The target is a carrier domain-containing protein from Actinomycetes, possibly just one domain of it. The binding site is a mostly helical surface, bordered by loops, where acidic and hydrophobic side chains lie together.

Target sequence: MDEHSVPDVLETVRGSIVTVVPEIGPAEVTREASMADLGCNSIDRAEVIALTLERLGISVPVAEFQGLPDIGSLVDLLRKHL

The binder is a nanobody, which starts as: QVQLQESGGGLVQPGGSLRLSCTASESVSPIFVDGWYRQISGKERELVARINVEDSGTDYSDSVKGRFTITRDNTKNTVYLQMNSLKRGDTAVYYCNALIVSDGYLEGIWGQGTQVTVSS

Predicted structure:
């Protein structure tokens, strides 16, 4: 009944990106964007993933994050583990 | 398992300096990145400084560049944040953060926070 209690994975990823790289505007974080194109280096990416997992309350093997081309793919992967 | 303990916070006048320390309870392998975040009252937590353990590469938020310096002592599992030229806007709770991989899982670990207050 309460649809507002379902985690918004994209919004959680967006918030994590802005926390880690405050220079990125929230509106730049779209499903089609990649963290690299937004200016995240590999260390930023790892921190964003870690913070997002913490905020979602889930655990995902690190190997599953290999080869994700965009934020939409990351969101879809995270949704599978909810 | 791994716990982070911050110290060195306190009250300081504008223009003053403080040095924060954060010590990991054990040397778990690997710790990739250590960092400091802060939460200014009423705002979201934000990155302050980060250091890559392997190559000592550093990142700073624009708001602290030139004033803050992050360093790490790998033999003590301790990361330091030297804060110079402090401003009232630096008042916040400062959190230590470490990024690790444990049993194939990526995990971010946080300290409990230390208060820094810049006030005359």
């Amino acid at each position: 009944m309460d649809e507002h209690s379902v985690p918004d994975v994209l919004e959680t990823v967006r918030g994590s990106i802005v926390t880690v790289v405050p220079e990125i505007g929230p509106a730049e974080v779209t499903r089609e964007a990649s963290m690299a194109d937004l200016g995240c280096n590999s260390i930023d990416r790892a921190e964003v993933i870690a913070l997002t997992l913490e905020r979602l309350g889930i655990s995902v093997p690190v190997a599953e994050f290999q080869g994700l081309p965009d934020i939409g793919s990351l969101v879809d992967l995270l949704r599978k583990h909810l | 398992q791994v716990q982070l303990q911050e110290s060195g916070g306190g009250l300081v006048q504008p223009g003053g300096s403080l040095r924060l320390s954060c010590t990991a309870s054990e040397s778990v392998s690997p710790i990739f990145v250590d960092g400091w975040y802060r939460q200014i009252s009423g705002k979201e937590r934000e990155l302050v400084a980060r250091i890559n353990v392997e190559d000592s590469g550093t990142d700073y938020s624009d708001s602290v560049k030139g004033r803050f310096t992050i360093t790490r002592d790998n033999t003590k599992n301790t990361v330091y944040l030297q804060m110079n030229s402090l401003k009232r806007g630096d008042t916040a709770v400062y959190y230590c953060n470490a990024l690790i991989v444990s049993d194939g899982y990526l995990e971010g670990i946080w300290g409990q926070g230390t208060q820094v207050t810049v006030s005359s």

Residues are numbered sequentially along each chain, without an antibody numbering scheme. Every structure and outcome here is a computed prediction, unconfirmed by experiment.

## Mutant 1: L99A and L106Y

Do L99A and L106Y, both in CDR3, reduce the binder's predicted affinity? Yes, it seems to fall, so the starting design remains the running best. Binder L99 originally rests against target A46 and E47, and binder L106 against target A46, I49 and A50. The mutant cannot be placed reliably, and we cannot say which change is responsible.

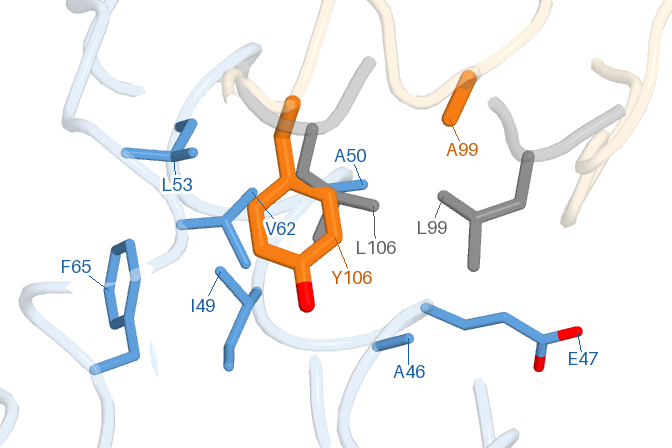
L99A and L106Y near target A46, E47, I49 and A50, with old side chains gray, new ones orange and target residues blue. Dashes in these pictures mark polar contacts in a single prediction; the discussion ignores those that don't recur across predictions.

## Mutant 2: N97R

Imagine a binder that differs from the running best only by N97R. How would its affinity compare? It is predicted to be far higher. In CDR3, the asparagine only grazes target E47, whereas arginine forms salt bridges with target E47 and E54. Its length and positive charge probably suit this acidic face of the helix. N97R is carried forward.

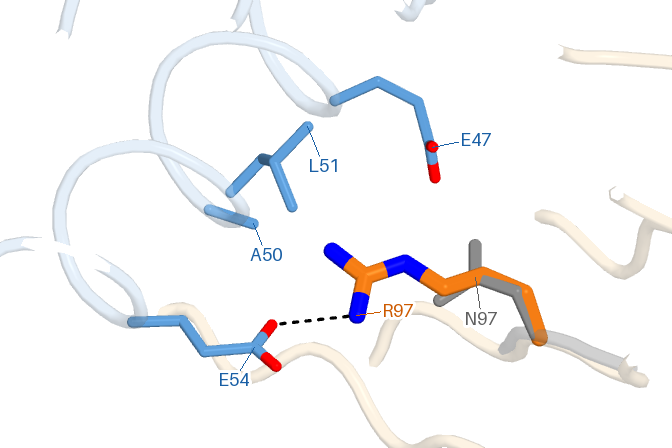
N97R beside target E47, A50, L51 and E54.

## Mutant 3: R97T and Y105F

Is the mutant with R97T and Y105F better, worse or the same as the running best? Far worse, by prediction, with no dependable pose. Threonine is short and neutral, so it cannot keep the arginine's salt bridges. Y105F removes a hydroxyl from the CDR3 ring lying along target S59, V60 and P61, but its own effect is unknown.

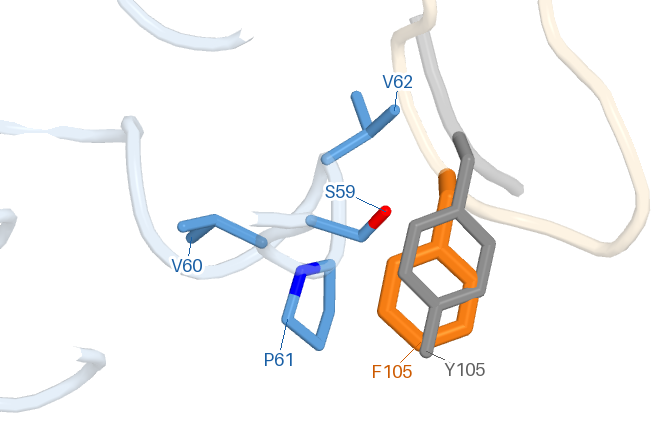
Y105F beside target S59, V60, P61 and V62.

## Mutant 4: V33I and L106D

What do V33I and L106D do to binding strength? The predicted strength drops sharply, and the binder's placement becomes uncertain. V33I enlarges a CDR1 side chain touching target I43, while L106D puts a charge where leucine meets target A46, I49 and A50. Burying a carboxylate there would probably be costly, though the changes are not separated.

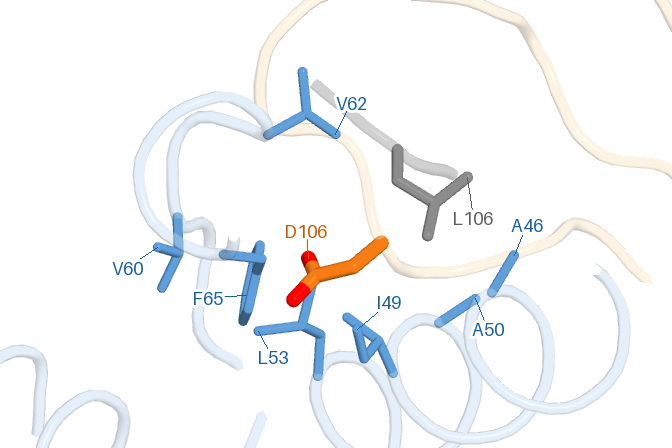
L106D, laid onto the earlier design's pose, near target A46, I49, A50 and L53.

## Mutant 5: V33L and R97N

Do V33L and R97N make a weaker or stronger partner for the target? Much weaker, the prediction suggests. No trustworthy complex shows how leucine would meet target I43. Returning binder position 97 to asparagine removes the charge facing target E47 and E54, which could be explanation enough.

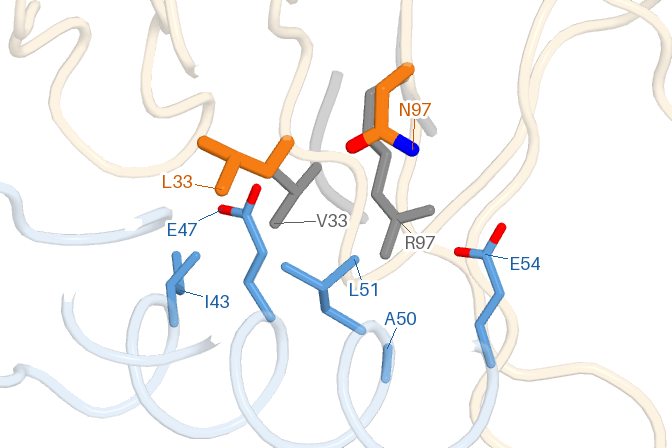
V33L and R97N with target I43, E47 and E54.

## Mutant 6: R97N and D103G

Does pairing R97N with D103G reduce affinity? Yes, the computed affinity falls steeply, and the pose is unresolved. Binder D103, in CDR3, has no lasting contact with the target to lose. Suspicion therefore falls on the missing arginine, although glycine might also loosen the loop.

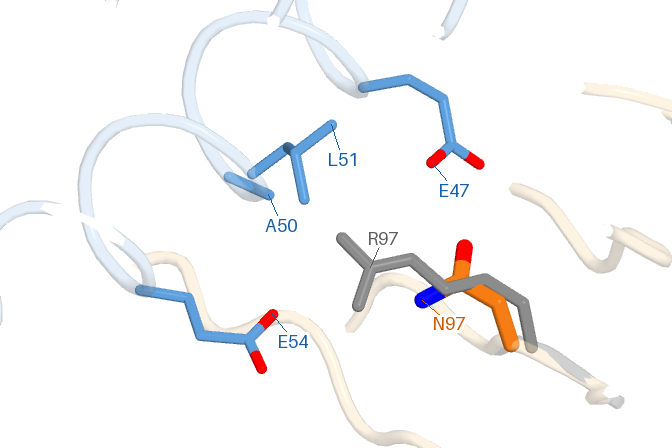
R97N beside target E47, A50, L51 and E54.

## Mutant 7: R97N and L106M

Suppose we make R97N and L106M together. How would affinity compare? It is expected to be far lower. Binder N97 hydrogen-bonds to target E47 in place of the salt bridges. Methionine trades the leucine's contacts with target A46, I49 and A50 for V62 and F65, plus a backbone hydrogen bond to target V60. Binder L99 shifts from target E47 to A50. The new contacts apparently do not repay what is lost.

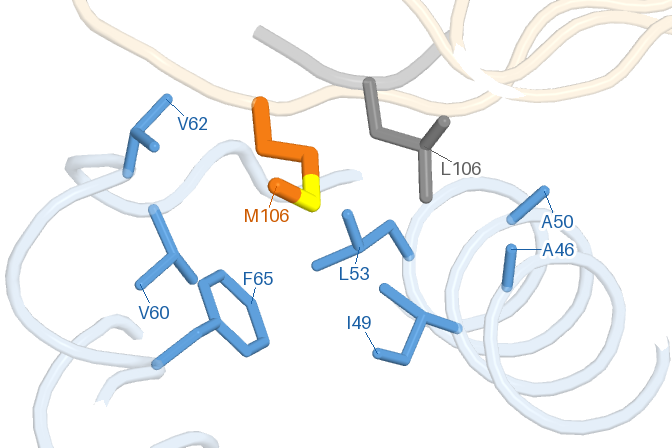
L106M among target A46, I49, A50, V60, V62 and F65.

## Mutant 8: R97T and L99A

With R97T and L99A, is binding better, worse or the same? It is predicted to be much worse, and no convincing pose emerges. Both changes shorten binder side chains that meet target E47, presumably sacrificing charge pairing and packing together.

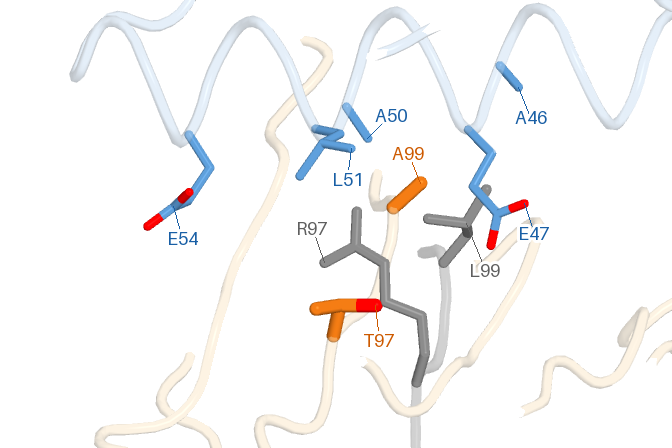
R97T and L99A near target A46, E47, A50 and E54.

## Mutant 9: V33F

How does V33F affect binding strength? The modelled strength is about the same, and the change is not kept. Valine touches target I43, while phenylalanine finds no consistent partner, and binder R97 gains packing against target E47. The valine's contact seems dispensable, or its loss is offset.

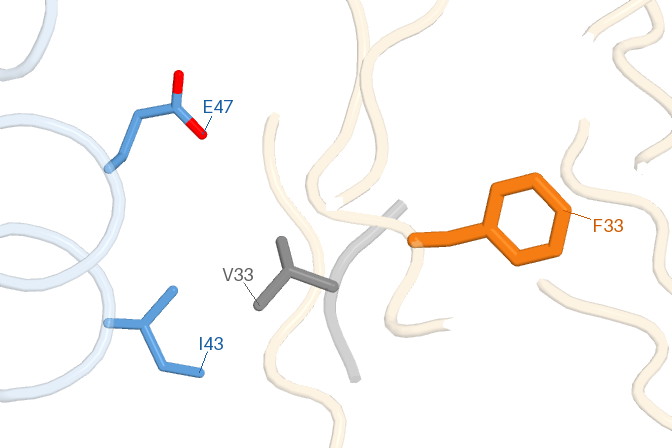
V33F with target I43 and E47.

## Mutant 10: L99K

Is the L99K mutant a weaker or stronger partner? Far weaker, according to the prediction, and without a reliable pose. Lysine might look attractive beside target E47, but the leucine lies against both that residue and target A46. This spot probably rewards nonpolar packing more than another charge.

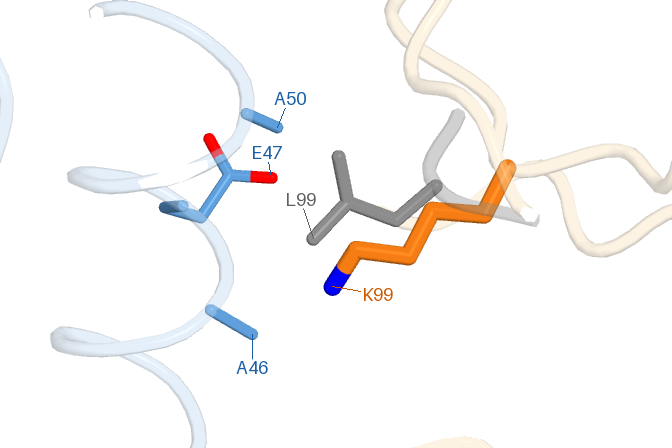
L99K, superimposed on the earlier design's pose, beside target A46, E47 and A50.

## Mutant 11: L99H

Does L99H lower affinity? Yes, predicted affinity drops greatly. Histidine touches target E47 and hydrogen-bonds to it, but gives up the leucine's contact with target A46. Elsewhere, binder V33 leaves target I43, binder D59 nears the like-charged target E23, and the binder's own E54 hydrogen-bonds to target S42. Added hydrogen bonds seem a poor substitute for the leucine's fit.

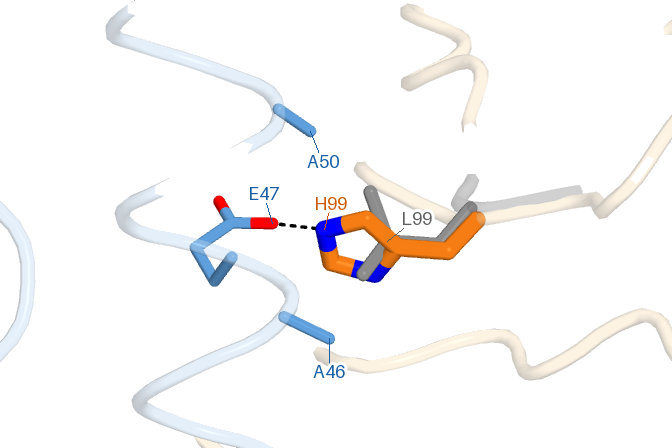
L99H beside target A46, E47 and A50.

## Mutant 12: L99A

Picture the running best with only L99A. Where would its affinity stand? Lower, by computation. Alanine merely brushes target E47 and A50, and is probably too short to cover A46 and E47 as leucine does. The penalty is milder than for lysine or histidine, suggesting that a gap costs less here than an ill-fitting polar group.

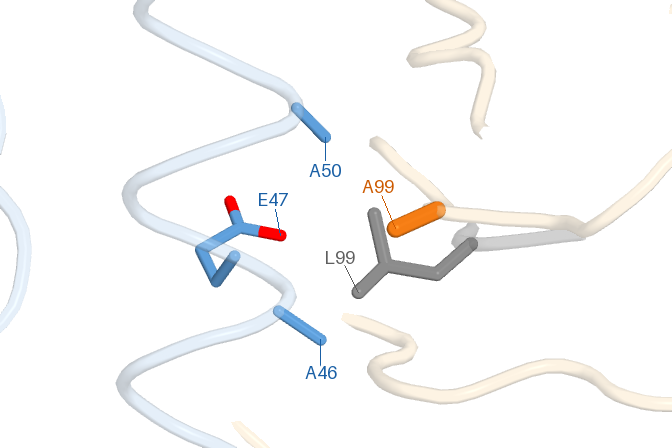
L99A beside target A46, E47 and A50.

## Mutant 13: R97E and L106V

Do R97E and L106V leave binding better, worse or the same? Far worse in the prediction, with no settled placement. Glutamate would be expected to repel target E47 and E54, and valine has less reach than leucine toward target A46, I49 and A50. Either change or both may contribute.

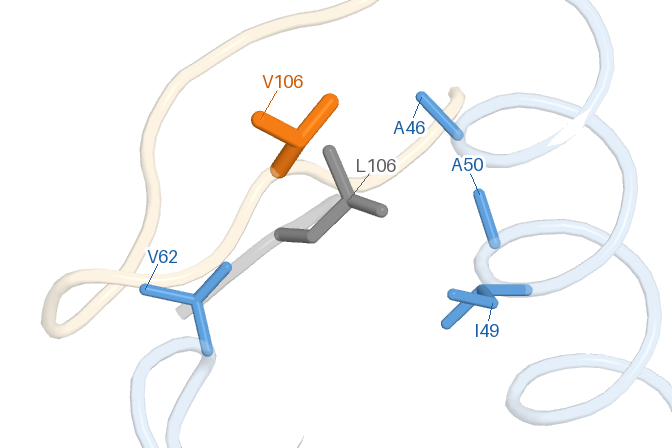
L106V, laid onto the earlier design's pose, near target A46, I49, A50 and V62.

## Mutant 14: S29E and N52E

What is the impact of S29E and N52E on binding strength? It is predicted to increase, and both changes join N97R in the running best. Binder position 29, in CDR1, has no persistent target contact before or after. Position 52, in CDR2, leans on target I43 with either side chain. The contacts do not explain the gain, and neither change can claim it alone.

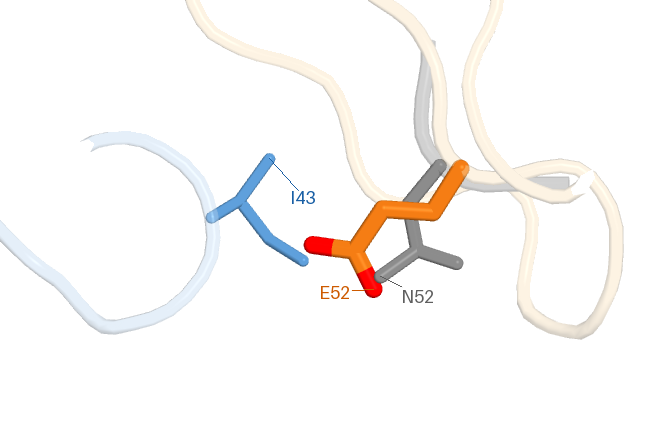
N52E beside target I43.

## Mutant 15: G57R

Does G57R make a weaker or stronger partner? Apparently neither, as predicted affinity holds about level. At this CDR2 position, neither glycine nor arginine engages the target consistently, which may be why the added bulk and charge matter little. The running best keeps its glycine.

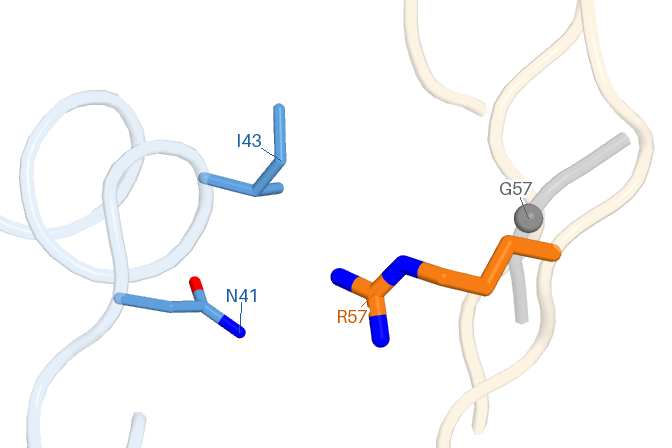
G57R with target N41 and I43.

## Mutant 16: V33F and R97N

Do V33F and R97N together reduce affinity? Yes, modelled affinity falls a long way, and the pose becomes doubtful. In the running best, binder V33 touches target I43, and binder R97 now lies against target L51 as well as pairing with E47 and E54. Since V33F alone is roughly neutral in an earlier background, R97N is the likelier cause.

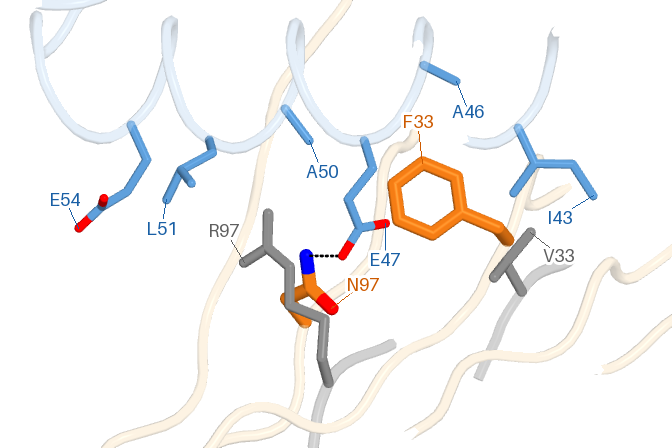
V33F and R97N with target I43, E47, L51 and E54.

## Mutant 17: R97N

Imagine R97N as the only difference from the running best. How would affinity compare? It is predicted to be far lower. The salt bridges to target E47 and E54 and the contact with L51 disappear, leaving a glancing touch on E47. Here the loss can be assigned to replacing the arginine alone.

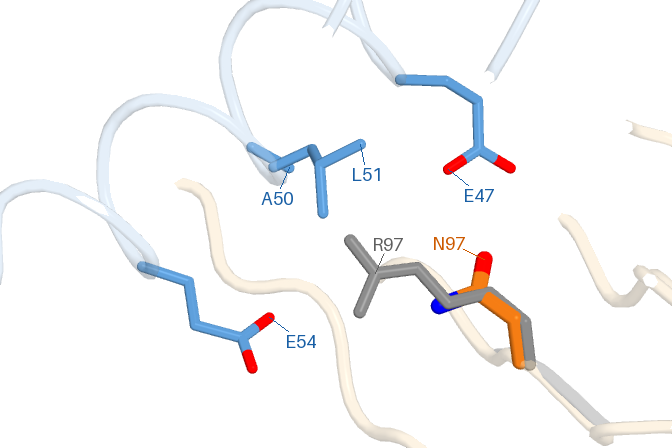
R97N near target E47, A50, L51 and E54.

## Mutant 18: G108N

Is the G108N mutant better, worse or the same at binding? Much worse, as computed. This CDR3 glycine only skims target A50 and E54. Asparagine hydrogen-bonds to target E54, but binder R97 loses its salt bridge to that residue and its contact with target L51. Although binder R50 gains a salt bridge with target E47, the new side chain seems to disrupt a more valuable arrangement.

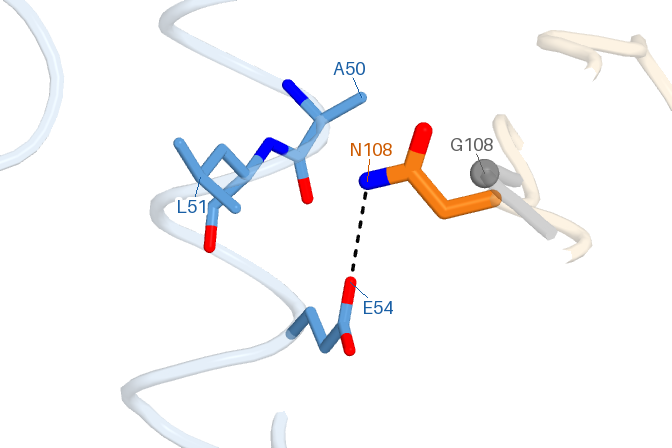
G108N beside target A50, L51 and E54.

## Mutant 19: G104L and L106F

What happens to binding strength with G104L and L106F? The predicted strength rises, and both CDR3 changes enter the running best. Binder position 104 keeps its backbone hydrogen bond to target V62. F106 retains the leucine's contacts with target A46, I49 and A50 and extends to L53, V62 and F65. Fuller coverage of this hydrophobic patch is a plausible reason, though G104L may contribute.

Elsewhere, binder F32 gains contact with target I43. Binder Y37 loses its hydrogen bond to target E47, and binder R97 and Y105 lose contact with target L51 and S59, respectively.

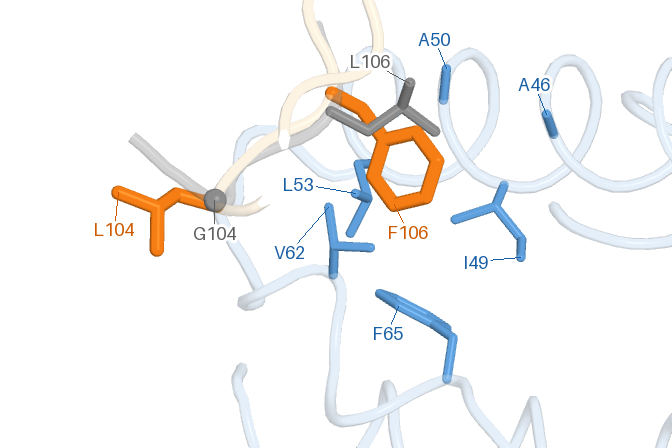
G104L and L106F with target A46, I49, A50, L53, V62 and F65.

## What the target wants

The best design overall is mutant 19, carrying S29E, N52E, N97R, G104L and L106F. It is predicted to bind far better than the start, with a confidently modelled interface.

Its sequence: QVQLQESGGGLVQPGGSLRLSCTASESVEPIFVDGWYRQISGKERELVARIEVEDSGTDYSDSVKGRFTITRDNTKNTVYLQMNSLKRGDTAVYYCRALIVSDLYFEGIWGQGTQVTVSS

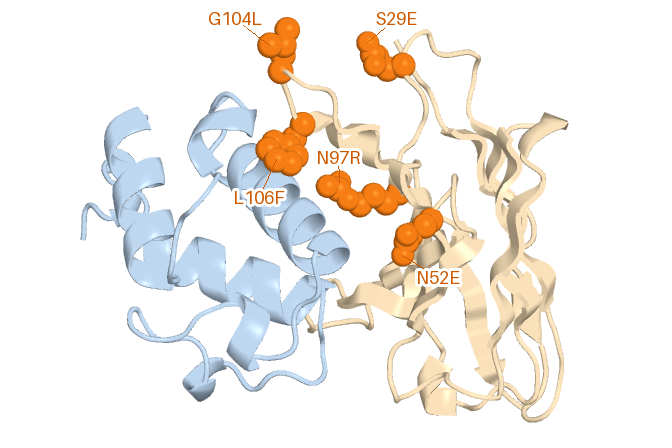
The whole final complex, with the target pale blue, the binder pale orange and side chains that differ from the start as orange spheres.

The predictions favor an interface carried largely by CDR3. The clearest preference is arginine at binder position 97, long and positive enough to pair with target E47 and E54. At binder position 99, they favor nonpolar leucine against target A46 and E47. At 106, phenylalanine covers the target's hydrophobic patch around I49, L53, V62 and F65, though its benefit is seen only alongside binder L104, whose backbone bonds to target V62.

Around this core, binder F32, V33, R50 and E52 gather at target I43, binder R50 pairs with target D44, and framework residues meet target T19, V20, P22 and E23. The binder's E29 and E52 are favored as a pair for unclear reasons, while V33F and G57R make little difference.

The predictions argue against removing or reversing the charge at binder position 97, putting a small or polar residue at 99, or replacing the glycine at 108 with asparagine. Less certainly, they disfavor an acid at 106. On this target, a new hydrogen bond seems a poor trade when it displaces a salt bridge or well-fitted nonpolar packing.